# Swapping side chains on an antibody against an ABM domain protein

The starting design is an antibody Fv facing a largely helical patch on an ABM domain-containing protein from Burkholderiales.

Target: MITFVRRVRMRNGHFDEALRLLRQRVDYLWDQHGLKLELKIRFGGPVGEVALVSHHRDAAELEHLRQKLMFDAGSNQLLRALSEVTLAGETRDEIWMD

Starting design: VH: EVQLQQSGAELVKPGASVKLSCTASGFTYDLDIIHWVKQRPEKGLEWIGRIFMEERDAKYDPKFQDKATITADTSSNTAYLQLSSLTSEDTAVYYCAGTYGPAFAYWGQGTTLTVSS VL: DIQMTQSPASLSASVGETVTITCRASGNIRILLAWYQQKQGKSPQLLVYNTDNLADGVPSRFSGSGSGTQYSLKINSLQPEDFGSYYCQHNFLLPRTFGGGTKLEIK

The two are predicted to dock like this:
């Protein structure tokens, strides 16, 4: 079991738009790829930090998904929109193993 | 060669149910989603729903949620559309479609369903 | 749910003319817009995906454009084999709704 976590910092003054776009990305990835991506808001830590969490059987499943998303126009369009309301230098990806 | 082969035309009475089939062949891989589309002569194309073939997870347009049931059999690479409580409004051609990315790149030949007394 | 409004509903044109069909979405569909051609008695066929990418085997006289909520299909130098019905469809969120269609008739 592998847990993928993407931590994102929302830009001050843009939390409502950032959360709206993050929700659309969660919905898009579910609708198009069957990916269950959980959105969590961090209490106690950097202001405006959120986490996107997903679970996978192994690293191969995660890598296969990553490659599909790299060429997915809808995913890329949402990431472009998010780049206007998030802090790119603060985005961090983590992989946790059981 | 990629093909979606649909079951043959159906003539059924109101109130009955029918189950249409769509069998995929010739795919190297990527037909993991089958969509169903309804076409009445003057109403254009209507999306009914889709199924993830391996997970057998289906989702529907709300208009069809109480009318349609989409299932799949991965061993035969076949998707099914079951329509219940048939009325004259269900008379249509029904297509299955496979995707290339999000677009409907592969279409079955269509199944004509006629609901008549 | 995102609705697609397609215009015109019907169109008559001569061979060699250029025609444009438009679709408007009720919400941003992020360039995830496809165009289909359907000839009488046949299944739909994909022409354009992701707004401006031609499907394999589609002649270069077809082109798509647009962004956000406004999209178009252009057919340059119309040929006899181009008559039929045309449909747009968004591929963003569920449901994957279609436009109402455009019937293209040759004068």
């Amino acid at each position: 079991m592998i847990t993928f976590v993407r931590r994102v910092r929302m830009r001050n003054g843009h939390f409502d738009e950032a959360l709206r776009l993050l929700r659309q990305r969660v919905d898009y990835l579910w609708d198009q790829h069957g990916l269950k991506l959980e959105l969590k808001i961090r209490f106690g830590g950097p202001v405006g930090e959120v986490a996107l969490v997903s679970h996978h059987r192994d690293a191969a499943e995660l890598e296969h998904l990553r490659q599909k998303l790299m060429f997915d126009a809808g995913s890329n369009q949402l990431l472009r929109a998010l780049s206007e309301v998030t802090l790119a230098g603060e985005t961090r990806d983590e992989i946790w193993m059981d | 060669e990629v093909q979606l082969q649909q079951s043959g035309a159906e003539l059924v009475k109101p109130g009955a149910s029918v189950k249409l089939s769509c069998t995929a062949s010739g795919f190297t891989y990527d037909l993991d989603i089958i969509h169903w589309v309804k076409q009445r002569p003057e109403k254009g194309l209507e999306w009914i729903g889709r199924i993830f073939m391996e997970e057998r997870d289906a989702k529907y347009d709300p208009k069809f949620q109480d009318k349609a049931t989409i299932t799949a059999d991965t061993s035969s690479n076949t998707a099914y559309l079951q329509l219940s409580s048939l009325t004259s409004e269900d008379t249509a051609v029904y297509y299955c479609a496979g995707t290339y990315g999000p677009a409907f790149a592969y279409w079955g030949q269509g199944t004509t369903l006629t609901v008549s007394s | 749910d995102i609705q697609m409004t397609q215009s015109p509903a019907s169109l008559s044109a001569s061979v060699g003319e250029t025609v444009t069909i438009t679709c408007r979405a009720s919400g941003n569909i992020r360039i995830l817009l496809a165009w289909y051609q359907q000839k009488q008695g046949k299944s739909p066929q994909l022409l354009v995906y992701n707004t401006d990418n031609l499907a394999d085997g589609v002649p270069s006289r077809f082109s798509g454009s647009g962004s956000g909520t406004q999209y178009s299909l252009k057919i340059n130098s119309l040929q006899p084999e181009d008559f039929g019905s045309y449909y747009c469809q968004h591929n963003f969120l569920l449901p994957r709704t279609f436009g109402g269609g455009t019937k293209l008739e040759i004068k």

Residues are numbered sequentially along each chain. The light chain's CDR-L1 and CDR-L3 loops lie across target Gln24, Asp27, Tyr28, Asp31, Gln32 and the stretch from Ala73 to Leu78. Heavy Phe52 rests on target residues 32 to 34, while heavy Asp32 and Lys59 form salt bridges with target Lys68 and Asp31, respectively.

All structures and binding changes here are computed, not measured. Each mutant is built from the current lead and compared with it.

## 1. Light Arg30

Problem: What does light p.Arg30Phe do in CDR-L1?

Solution: It is expected to enhance affinity and becomes the current lead. Arginine hydrogen-bonds to target Gln24 and touches Gln77 and Leu78, but sits near the like-charged Arg20. Phenylalanine gives up the bond, keeps both packing partners and adds Leu21. Charge relief and nonpolar contact probably outweigh the loss.

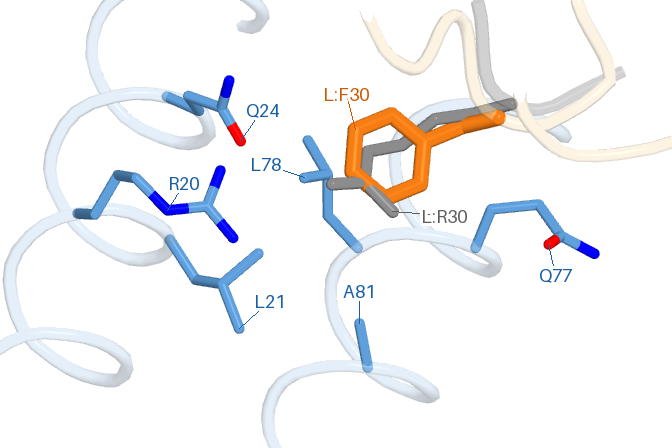
Light p.Arg30Phe near target Arg20, Leu21, Gln24, Gln77 and Leu78, with the old side chain gray, the new one orange and target residues blue. Only one of the repeated predictions is pictured each time, with dashes for its possible hydrogen bonds; the discussion ignores those that don't recur across predictions.

## 2. Light Leu93

Problem: How does light p.Leu93Asn fare in CDR-L3?

Solution: The swap is predicted to be severely damaging and is dropped. Leucine lies against target Asp27 and Tyr28. The mutant cannot be placed reliably, so its contacts are unknown, but a polar amide may be a poor partner for the tyrosine ring.

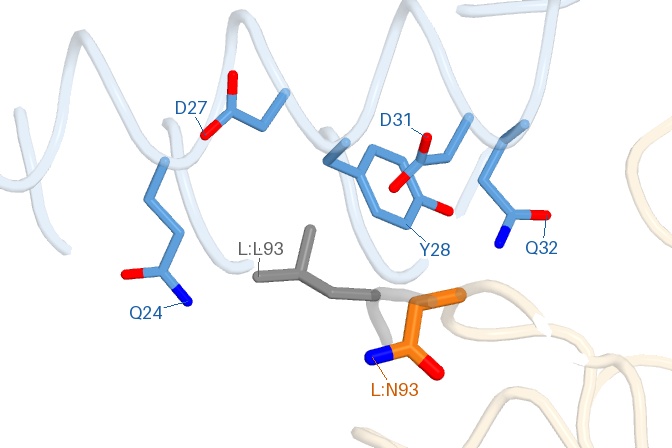
Light p.Leu93Asn beside target Asp27 and Tyr28.

## 3. Light Leu32

Problem: What follows from light p.Leu32Phe in CDR-L1?

Solution: It is expected to reduce affinity sharply, so leucine stays. Leucine nestles against target Tyr28, Ala73 and Gly74. No dependable binding mode emerges with phenylalanine, whose rigid ring may be too large for that space.

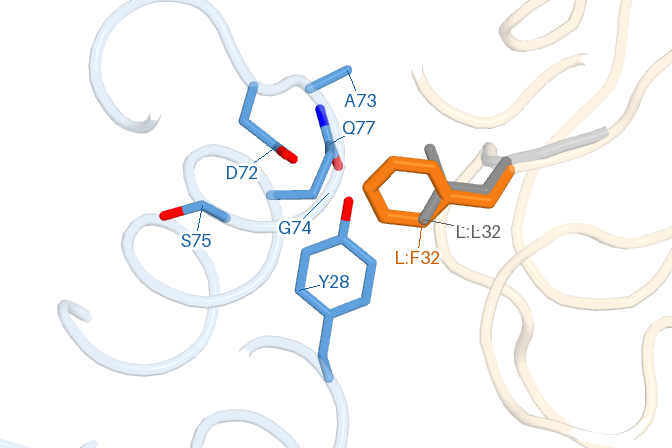
Light p.Leu32Phe, laid onto the earlier design's pose, near target Tyr28, Ala73 and Gly74.

## 4. Light Leu32

Problem: And light p.Leu32Tyr?

Solution: This mutant is also predicted to impair binding greatly and is set aside. Its position on the target is again uncertain. Tyrosine adds a hydroxyl to the same ring, so crowding against target Tyr28 and Gly74 remains a plausible cause.

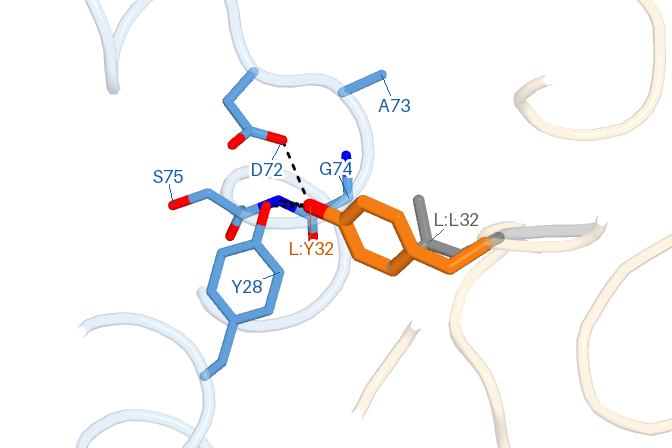
Light p.Leu32Tyr near target Tyr28, Ala73 and Gly74.

## 5. Light Ile31

Problem: What is the effect of light p.Ile31Tyr?

Solution: It is predicted to be highly damaging, and the current lead stands. Isoleucine touches only target Gln77, while the mutant yields no trustworthy placement. One lost contact hardly explains so large an effect, though the ring might disturb CDR-L1.

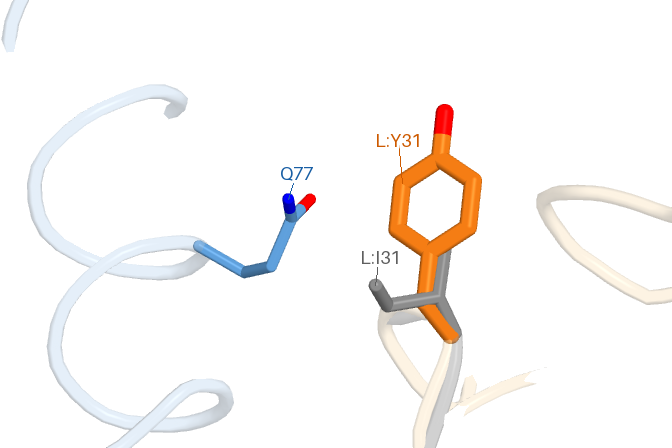
Light p.Ile31Tyr, laid onto the earlier design's pose, beside target Gln77.

## 6. Light Leu94

Problem: How does light p.Leu94Asp change things in CDR-L3?

Solution: It is predicted to improve binding greatly and becomes the current lead. Both residues rest on target Asp31 and make a backbone hydrogen bond with it, but aspartate brings like charges together, which would normally be unfavorable.

Nearby, light Asn91 gains a backbone hydrogen bond with target Gln32, light Arg96 switches its bond from Gln32 to the backbone of target Asp31, and light Leu32 leaves target Ala73. This rearrangement may help, although the contacts do not fully explain the gain.

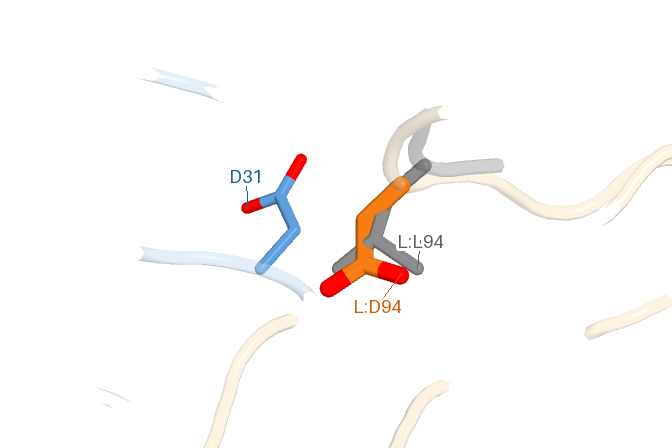
Light p.Leu94Asp beside target Asp31.

## 7. Heavy Asp57

Problem: What comes of heavy p.Asp57Asn in CDR-H2?

Solution: The swap is predicted to be advantageous and joins the current lead. Either residue leans on target Trp30, so the contacts show no cause. A neutral amide of similar shape may cost less to shield from water beside the indole ring.

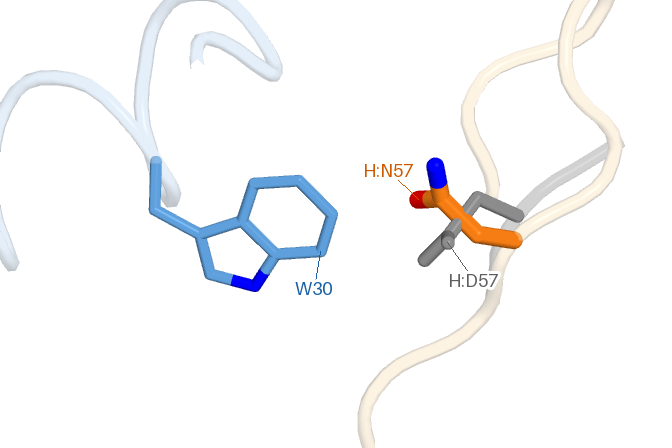
Heavy p.Asp57Asn beside target Trp30.

## 8. Heavy Thr99

Problem: Does heavy p.Thr99Val matter in CDR-H3?

Solution: It is predicted to be tolerated, with no clear gain, and is not kept. Neither residue makes lasting contact with the target, which probably explains why trading a hydroxyl for a methyl does so little.

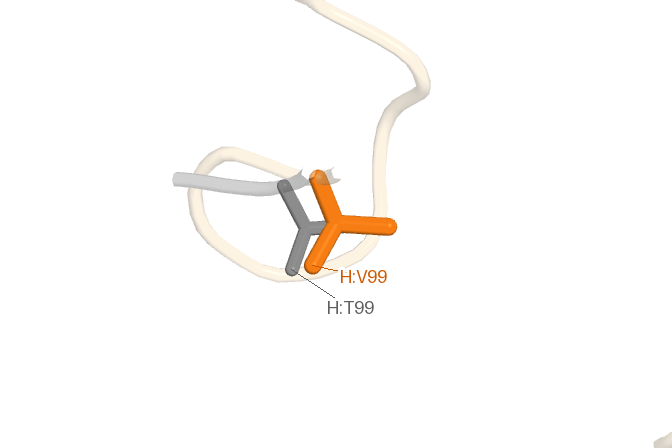
Heavy p.Thr99Val, with no target residue close enough to draw.

## 9. Heavy Ala105

Problem: What about heavy p.Ala105Gly, further along CDR-H3?

Solution: Affinity is expected to stay about the same, so alanine remains. This position has no consistent target partner with or without its methyl group.

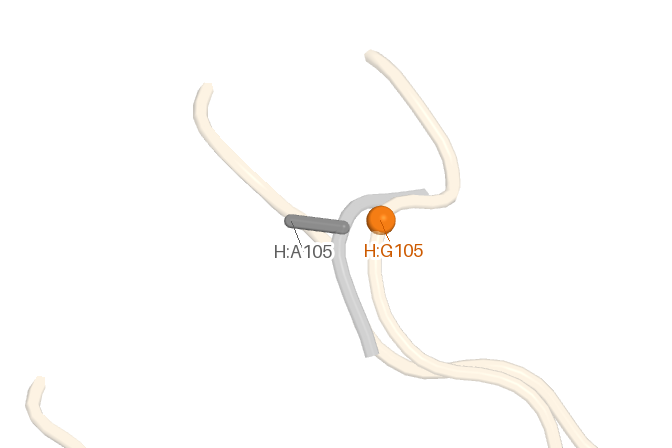
Heavy p.Ala105Gly, with no target residue within drawing range.

## 10. Light Phe30

Problem: How does light p.Phe30Leu compare?

Solution: It is expected to reduce affinity, so phenylalanine is retained. Both residues meet target Gln77 and Leu78. In the mutant, light Leu32 regains target Ala73, but light Phe92 loses target Leu78. The larger ring may hold this nonpolar cluster together better.

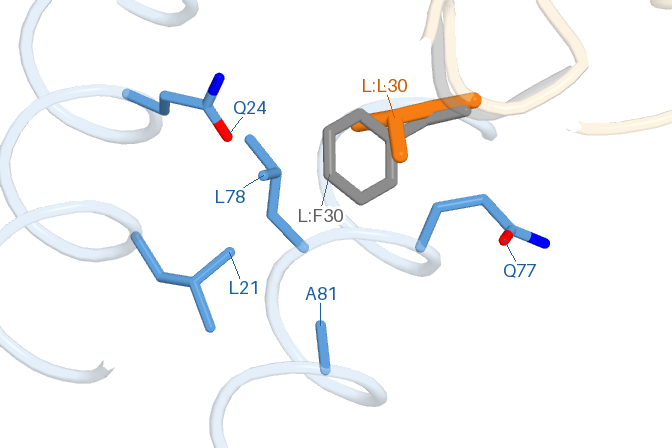
Light p.Phe30Leu near target Leu21, Gln77 and Leu78.

## 11. Light Leu93

Problem: What happens with light p.Leu93Phe?

Solution: The swap is predicted to impair binding severely and is discarded. Phenylalanine touches target Asp31 instead of leucine's partners, Asp27 and Tyr28. Being nonpolar is apparently not enough here, and shape seems to count too.

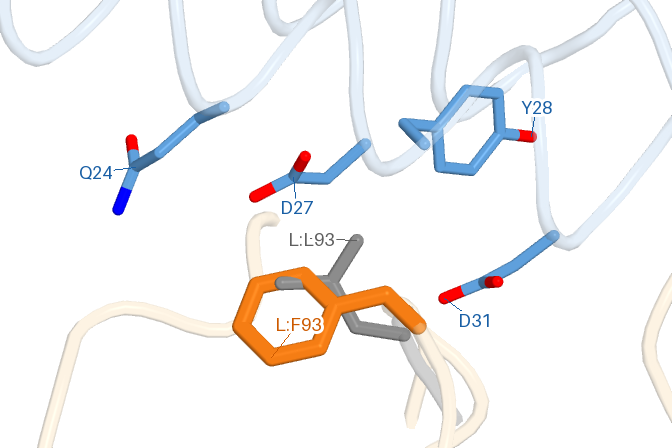
Light p.Leu93Phe near target Asp27, Tyr28 and Asp31.

## 12. Light Leu93

Problem: Where does light p.Leu93His leave the design?

Solution: It is expected to reduce affinity greatly, and leucine stays. Histidine keeps target Asp27 but misses Tyr28, and light Phe92 loses a backbone hydrogen bond with target Gln32. Neither ring tried here reaches Tyr28, suggesting that leucine's branched shape fits particularly well.

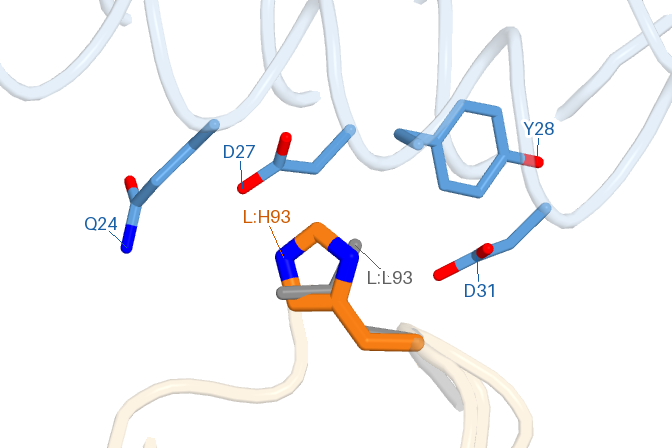
Light p.Leu93His near target Asp27 and Tyr28.

## 13. Light Leu32

Problem: What does light p.Leu32Ser do?

Solution: It is predicted to be very damaging and is not adopted. Leucine covers target Tyr28 and Gly74, whereas serine only grazes Gly74. Taken with the aromatic mutants, this points to a space suited to a medium-sized nonpolar side chain.

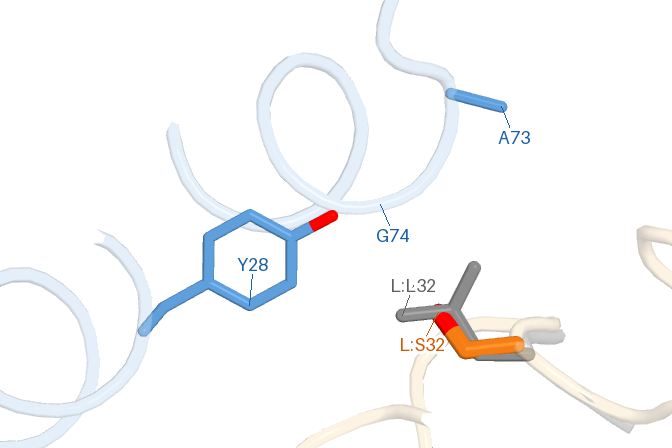
Light p.Leu32Ser near target Tyr28 and Gly74.

## 14. Light Arg96

Problem: How does light p.Arg96Thr play out in CDR-L3?

Solution: It is predicted to impair binding, so arginine remains. In the current lead, arginine hydrogen-bonds to both target Gln32 and the backbone of Asp31. Threonine, probably too short, keeps neither bond, and renewed contact between light Leu32 and target Ala73 does not appear to compensate.

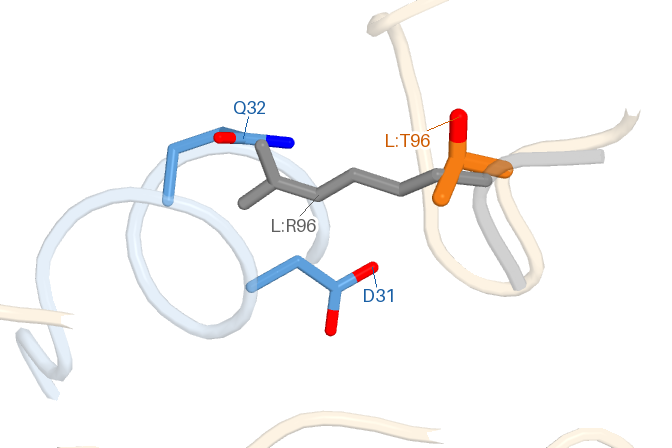
Light p.Arg96Thr near target Asp31 and Gln32.

## 15. Light Asp94

Problem: What results from light p.Asp94Gly?

Solution: The swap is expected to reduce affinity steeply, and aspartate is kept. Glycine preserves the backbone hydrogen bond with target Asp31 and removes the like charge, but no longer presses against that residue. Light Arg96 also loses its bond to the Asp31 backbone, while light Leu32 regains target Ala73. That arginine bond is absent with leucine at 94 too, so aspartate may help position Arg96.

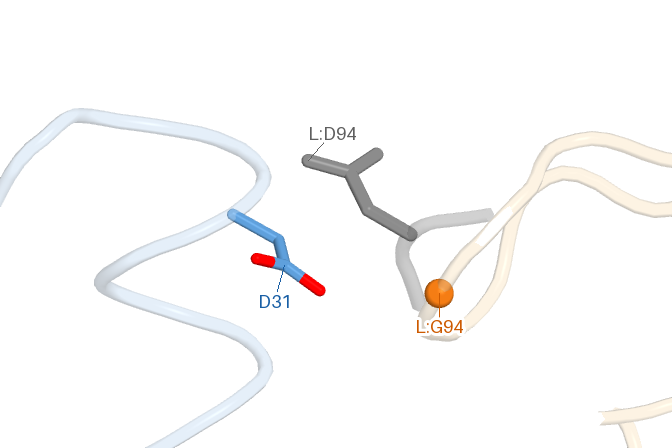
Light p.Asp94Gly beside target Asp31.

## What the target wants

The best design carries light p.Arg30Phe/p.Leu94Asp and heavy p.Asp57Asn. It is expected to enhance affinity greatly over the start, and its interface is modelled with confidence.

Final design: VH: EVQLQQSGAELVKPGASVKLSCTASGFTYDLDIIHWVKQRPEKGLEWIGRIFMEERNAKYDPKFQDKATITADTSSNTAYLQLSSLTSEDTAVYYCAGTYGPAFAYWGQGTTLTVSS VL: DIQMTQSPASLSASVGETVTITCRASGNIFILLAWYQQKQGKSPQLLVYNTDNLADGVPSRFSGSGSGTQYSLKINSLQPEDFGSYYCQHNFLDPRTFGGGTKLEIK

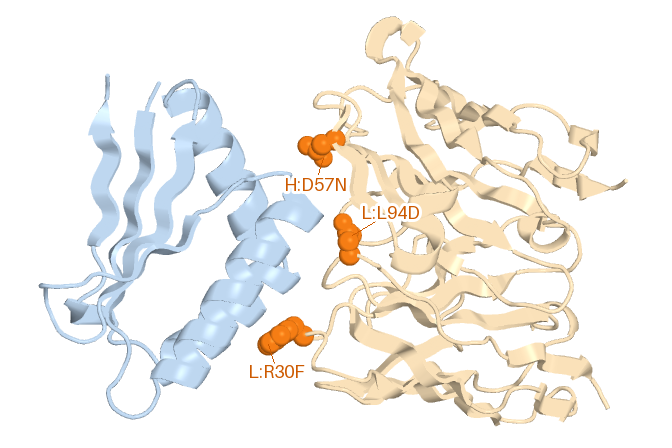
The final complex, with the target pale blue, the binder pale orange and side chains that differ from the start as orange spheres.

The predictions favor closely fitted nonpolar side chains on the light chain: phenylalanine at 30 against target Gln77 and Leu78, isoleucine at 31 on Gln77, and leucines at 32 and 93 against Tyr28. Light Phe92, never varied, also lies on Tyr28.

Around target Asp31 and Gln32, they favor a hydrogen-bond network involving light Asp94, the long Arg96 and backbone bonds at light 91 and 92. Heavy Arg50 and Lys59 form salt bridges with target Asp31, and neutral asparagine is preferred to aspartate at heavy 57, beside target Trp30. Heavy Asp32 and Phe52 keep their original contacts but are untested, and the swaps at heavy 99 and 105 matter little.

The predictions argue against rings at light 31, 32 and 93, small polar residues at light 32 and 93, arginine or leucine in place of light Phe30, and trimming light Asp94 or Arg96.